Interviewer: The target is a nucleotidyltransferase domain-containing protein from Bacteroidota, possibly just one domain of it.

Target sequence: MKETDLDAIAVVLKDETAVRQALIFGSRAKGNYRPGSDVDIVLKGENITSQITAHISFLLNDEGLLPYKFDVLNYYTIDNKDLIDHINRVGKIIYSV

Starting antibody Fv, numbered sequentially along each chain: VH: EVQLQQSGAELVRAGSSVKMSCKASGYEFTLYNINWVKQRPGQGLEWIGYINTYNGDAKYNEKFKGKTTLTVDKSSSTAYMQLRSLTSEDSAVYFCARSAEDTGMGAFQYWGQGTTLTVSS VL: DIQMTQTTSSLSASLGDRVTISCRASQDIDGYLNWYQQKPDGTVKLLIYYADDLASGVPSRFSGSGSGTDYSLTISNLEQEDIATYFCQQSAYSTLTFGGGTKLEIK

Designer: All the structures and binding effects we discuss are computed by a structure prediction model, not measured in a laboratory.

Interviewer: With H: and L: marking the antibody chains and target residues left unprefixed, what does H:M105Q do in CDR-H3?

Designer: It is predicted to bind more tightly and becomes the incumbent. H:Met105 lies against Leu23, Asn88, Arg89, Gly91 and Ile93, pairing backbones with Gly91. Glutamine gives up Ile93 but keeps the rest, adding a backbone hydrogen bond with Arg89 and a side-chain one to the Gly91 backbone. Similar reach with a polar tip probably suits this exposed main chain. L:Asp30 also gains a salt bridge with Lys30.

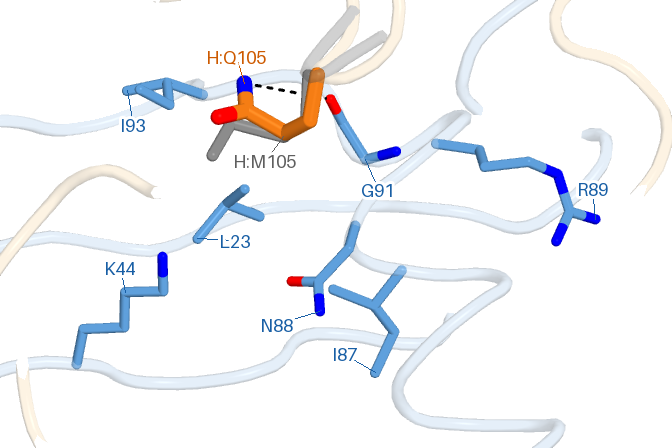
H:M105Q near target Leu23, Asn88, Arg89 and Gly91, with the old side chain gray, the new one orange and target residues blue. The close-ups each come from a single predicted structure, whose polar contacts are dashed; the description keeps to bonds found in a majority of the models.

Interviewer: What about H:N52L/L:D30E, in CDR-H2 and CDR-L1?

Designer: The pair comes out ahead in the prediction, and both substitutions are carried forward. H:Asn52 hydrogen-bonds to Tyr75, whereas leucine only grazes Tyr75, Ile84 and Asn88. L:Glu30 loses the salt bridge to Lys30. Neighboring H:Tyr54 now settles against Tyr75, which may compensate, but neither substitution can be credited alone.

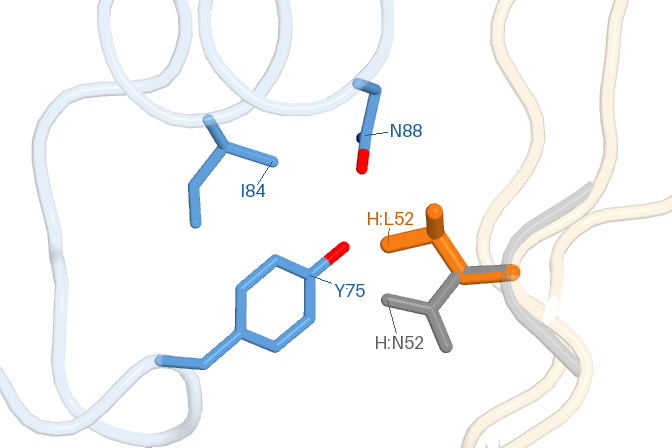
H:N52L beside target Tyr75, Ile84 and Asn88.

Interviewer: And serine at position 105, H:Q105S?

Designer: That mutant is predicted to bind far more weakly. Serine hydrogen-bonds to the backbones of Ile87 and Gly91 and still touches Asn88, but loses glutamine's packing against Leu23, Arg89 and Gly91. H:Glu101 also loses its hydrogen bond to Ser96. Polarity alone seems insufficient without the length to fill this site.

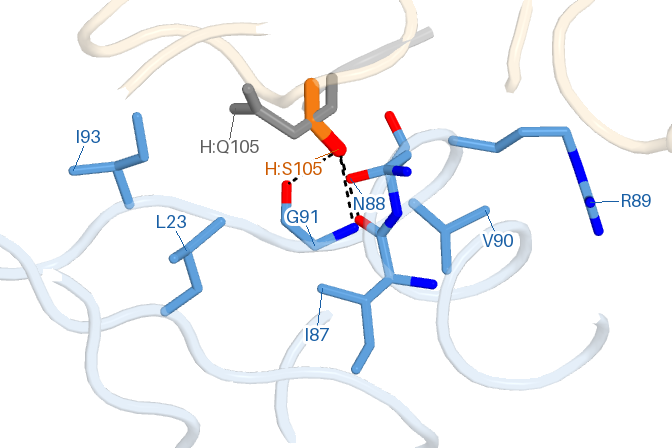
H:Q105S with target Leu23, Ile87, Asn88, Arg89 and Gly91.

Interviewer: How does L:S94T fare in CDR-L3?

Designer: It is predicted to be tolerated, with no real gain, so the incumbent stays. L:Ser94 just brushes Asp85 and Arg89. Threonine hydrogen-bonds to Asp85, but H:Lys59 loses its contact with that residue, so the changes may cancel.

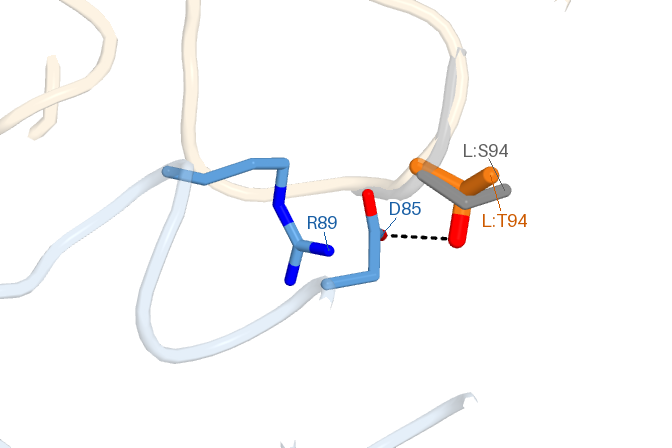
L:S94T near target Asp85 and Arg89.

Interviewer: What happens with H:L31H in CDR-H1?

Designer: It falls far behind in the prediction. H:Leu31 rests against Arg20 and Gln21 on a target strand, with its backbone bonded to Lys44. Histidine keeps only Gln21, and its backbone bond moves there. Hydrogen bonds from H:Tyr32 to Gln21, H:Tyr50 to Asn88 and H:Glu101 to Ser96 vanish too, suggesting that the polar ring shifts how the heavy chain sits.

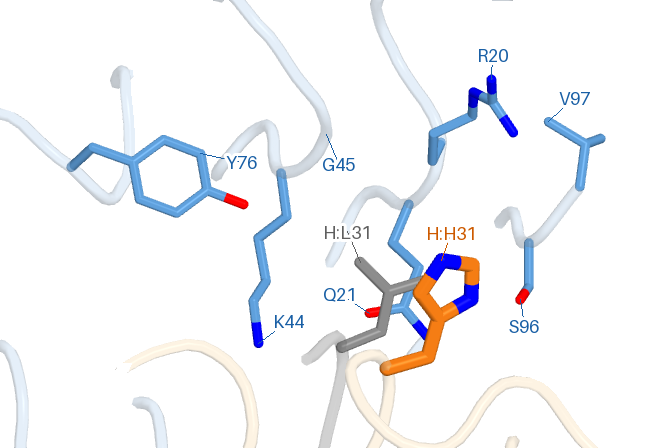
H:L31H near target Arg20, Gln21 and Lys44.

Interviewer: And H:Y54V/H:E101W, in CDR-H2 and CDR-H3?

Designer: Together they are predicted to be severely damaging. Valine retains Tyr76 but loses the tyrosine's contact with Tyr75. Tryptophan preserves glutamate's packing and backbone pairing with Ile93, but not its hydrogen bond to Ser96. Either loss, or the added bulk, could be responsible.

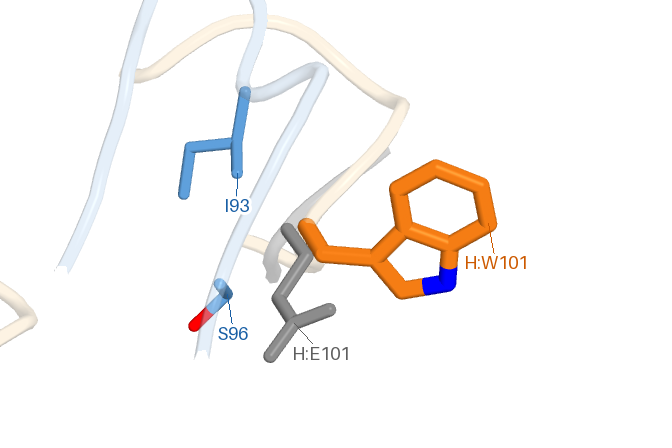
H:E101W beside target Ile93 and Ser96.

Interviewer: What about H:Q105E/L:E30D, which restores the original light-chain aspartate?

Designer: It is predicted to bind much worse. H:Glu105 forms a salt bridge with Lys44 and keeps Asn88, but abandons Leu23, Arg89 and Gly91. L:Asp30 makes a backbone hydrogen bond to Lys30, which glutamate hardly reaches. Packing also fades at Gln21 and Ile93. I suspect position 105, since a carboxylate cannot donate a hydrogen bond as glutamine's amide does, but the pair leaves that unproven.

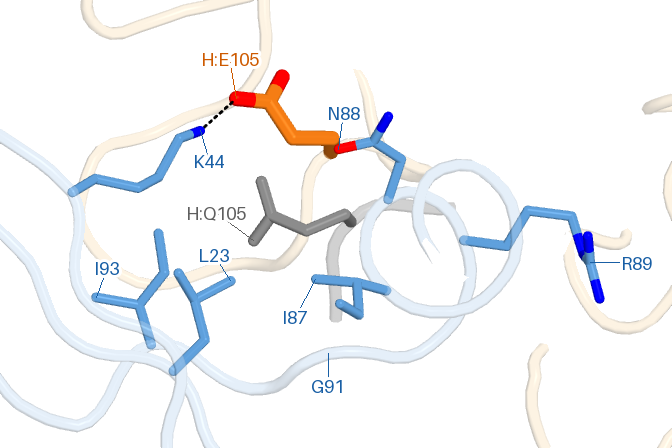
H:Q105E with target Leu23, Lys44, Asn88, Arg89 and Gly91.

Interviewer: How about H:Y54F/L:Y50R, in CDR-H2 and CDR-L2?

Designer: The prediction puts it far behind the incumbent. Phenylalanine keeps the contacts with Tyr75 and Tyr76. L:Tyr50 has no stable partner, while arginine lies against Lys92. Bringing positive charges together might hurt, as might removing the hydroxyl from H:Tyr54, but the contacts do not explain so large a drop.

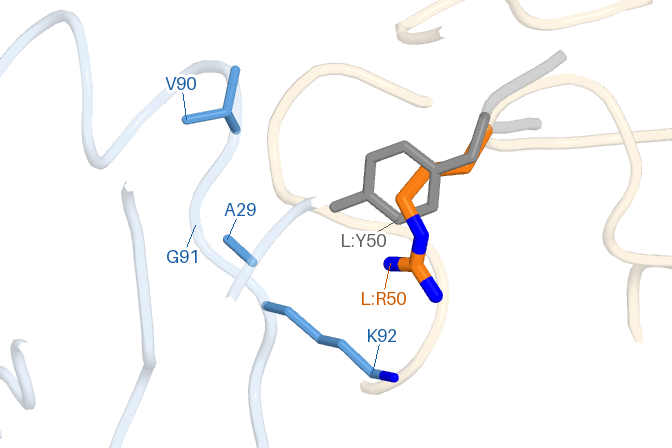
L:Y50R near target Val90, Gly91 and Lys92.

Interviewer: What does a smaller side chain do in H:L52V?

Designer: Predicted binding is essentially unchanged, and leucine stays. Valine still skims Tyr75 and Asn88, though no longer Ile84. H:Tyr54 loses Tyr75, while L:Glu30 gains a salt bridge with Lys30. Position 52 seems loosely enough engaged to accept either aliphatic residue.

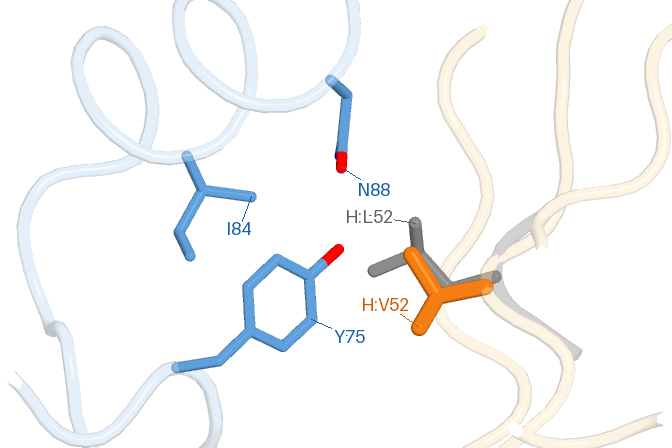
H:L52V beside target Tyr75, Ile84 and Asn88.

Interviewer: And the adjacent CDR-H1 substitutions H:L31W/H:Y32L?

Designer: Much weaker binding is predicted. Tryptophan reproduces leucine's contacts with Arg20, Gln21 and Lys44. H:Leu32, however, loses the tyrosine's hydrogen bond to Gln21 and its packing against Ile93, and both H:Asn33 and H:Tyr50 let go of Asn88. That points toward position 32, although the bulky tryptophan may contribute.

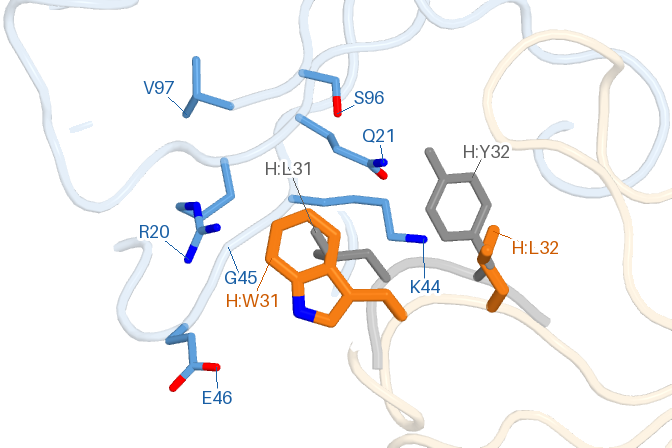
H:L31W/H:Y32L near target Arg20, Gln21 and Lys44.

Interviewer: What comes of H:Y50H/L:S94Q, in CDR-H2 and CDR-L3?

Designer: This combination is predicted to be highly damaging. H:Tyr50 hydrogen-bonds to Asp85 and Asn88 on the target helix and leans against Asn88, whereas the shorter histidine scarcely reaches either. L:Gln94 exchanges serine's faint contacts for a hydrogen bond to Asp82, and H:Lys59 gains a salt bridge with Asp85. These gains apparently cannot replace the tyrosine, though its effect is not isolated.

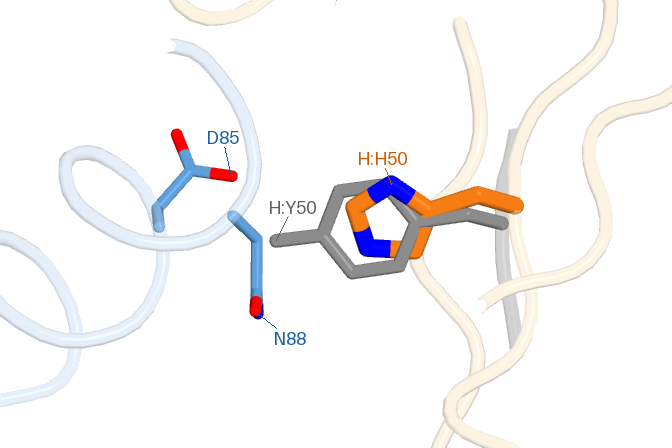
H:Y50H facing target Asp85 and Asn88.

Interviewer: And H:Y54R/L:A92V, in those same loops?

Designer: It is predicted to bind far worse. Arginine keeps Tyr76, hydrogen-bonds to it and to the Gly45 backbone, and forms a salt bridge with Glu46, but leaves Tyr75. L:Val92 retains alanine's backbone bond to Arg89. Elsewhere, H:Lys59 pairs with Asp85 and H:Glu101 loses Ser96. The new polar contacts may not repay the lost ring, or valine may crowd its loop.

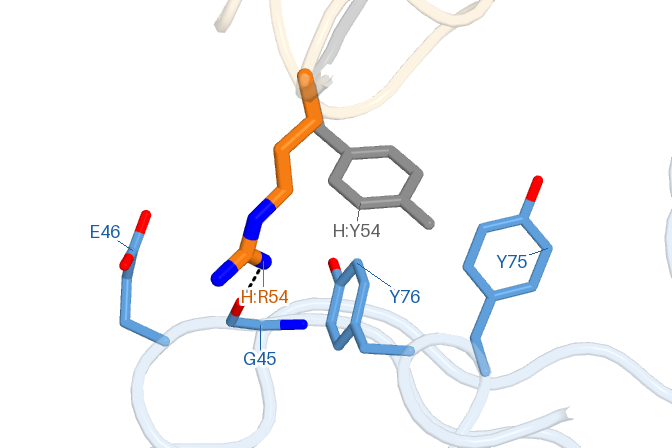
H:Y54R with target Gly45, Glu46, Tyr75 and Tyr76.

Interviewer: What does H:N33K do in CDR-H1?

Designer: It comes out far behind in the prediction. H:Asn33 hydrogen-bonds to Asn88. Lysine instead lies along that residue and bonds to its backbone, while H:Tyr50 loses its hold on Asn88 and H:Glu101 its packing against Ile93. The long, charged side chain probably disrupts an arrangement that a compact amide fits.

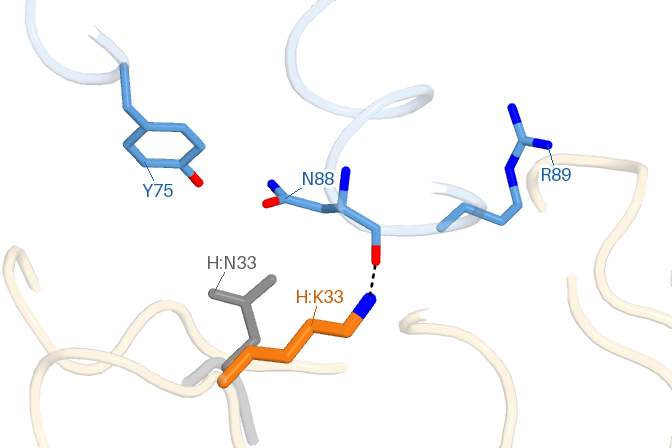
H:N33K near target Tyr75, Asn88 and Arg89.

Interviewer: How does an acid fare at position 54, with H:Y54E?

Designer: The mutant is predicted to bind much more weakly. Glutamate makes a salt bridge with Lys44 and a hydrogen bond to Tyr76, but gives up the packing against Tyr75 and Tyr76. The H:Leu31 backbone switches from Lys44 to Gln21, and H:Tyr32 and H:Tyr50 lose their hydrogen bonds to Gln21 and Asn88. The new charge pairing seems to come at the expense of the surrounding fit.

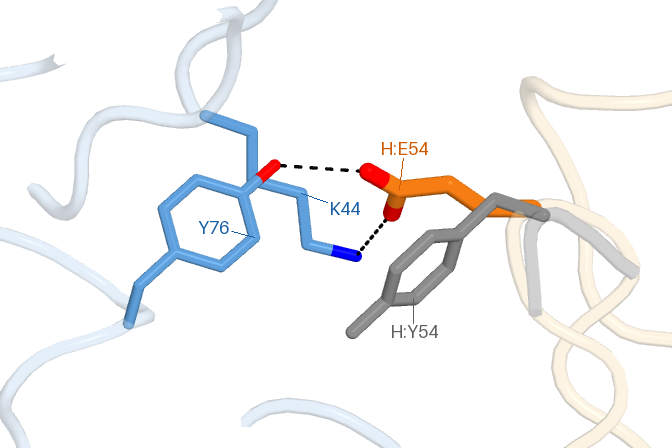
H:Y54E near target Lys44 and Tyr76, with the old binder laid onto the new pose.

Interviewer: What about H:Y32Q?

Designer: It is predicted to bind worse, so tyrosine stays. Glutamine makes only glancing contact with Gln21 and Ile93, where tyrosine supplies a hydrogen bond and packing. H:Leu31 gains contact with Lys44, but H:Glu28 approaches the like-charged Glu46. Since leucine also fails to hold these partners, the site probably needs a ring with a polar tip.

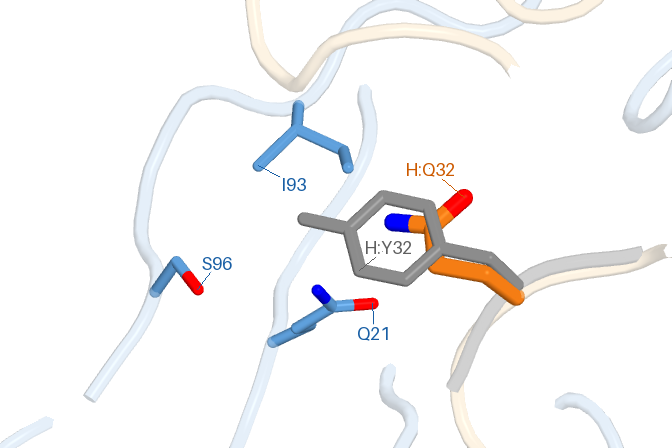
H:Y32Q beside target Gln21, Ile93 and Ser96.

Interviewer: And H:A100G in CDR-H3?

Designer: That is predicted to be advantageous, and it becomes the incumbent. Neither alanine nor glycine contacts the target steadily, and adjacent H:Glu101 loses its packing against Ile93 and its hydrogen bond to Ser96. Glycine may let the loop relax, but the contacts do not account for the gain.

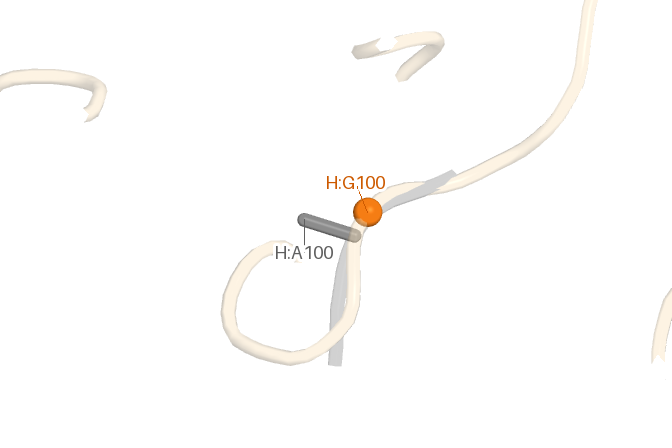
H:A100G, with no target residue close enough to be drawn.

Interviewer: Which design is best overall?

Designer: The one carrying H:N52L/H:A100G/H:M105Q/L:D30E. It is predicted to bind far more tightly than the starting antibody, with a confidently modelled interface.

Final sequence: VH: EVQLQQSGAELVRAGSSVKMSCKASGYEFTLYNINWVKQRPGQGLEWIGYILTYNGDAKYNEKFKGKTTLTVDKSSSTAYMQLRSLTSEDSAVYFCARSGEDTGQGAFQYWGQGTTLTVSS VL: DIQMTQTTSSLSASLGDRVTISCRASQDIEGYLNWYQQKPDGTVKLLIYYADDLASGVPSRFSGSGSGTDYSLTISNLEQEDIATYFCQQSAYSTLTFGGGTKLEIK

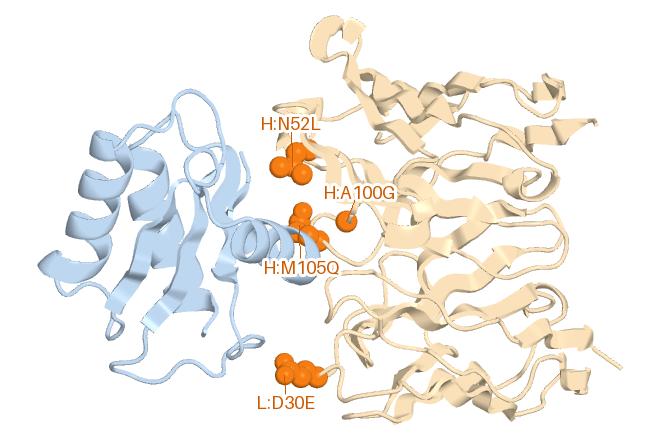
The final complex, with the target pale blue, the binder pale orange and side chains that differ from the start as orange spheres.

Interviewer: So what does this target want from a binder?

Designer: The predictions favor a close fit around the helix bearing Asp85, Asn88 and Arg89, and the turn at Gly91. Position H:105 does best with glutamine, which is long and uncharged and covers Leu23, Asn88, Arg89 and Gly91, although its side-chain hydrogen bond does not persist in the final model. Compact H:Asn33 and far-reaching H:Tyr50 share Asn88. The backbones of H:Gly106, L:Ser91 and L:Ala92 hold Arg89, with L:Leu96 alongside and L:Tyr32 against Val90.

Around that center, the predictions favor H:Leu31 against Arg20 and Gln21, H:Tyr32 spanning Gln21 and Ile93, and H:Tyr54 against Tyr75 and Tyr76. In the final model, the acidic L:Asp52 and L:Asp53 pair with Lys30. Glycine is preferred at H:100, while H:52 accepts leucine or valine and L:94 serine or threonine.

They argue against shortening H:105, putting lysine at H:33 or histidine at H:31, and replacing the interface tyrosines, though the evidence for H:Tyr50 comes only from a paired substitution. Above all, they disfavor gaining a salt bridge at the cost of established packing and hydrogen bonds.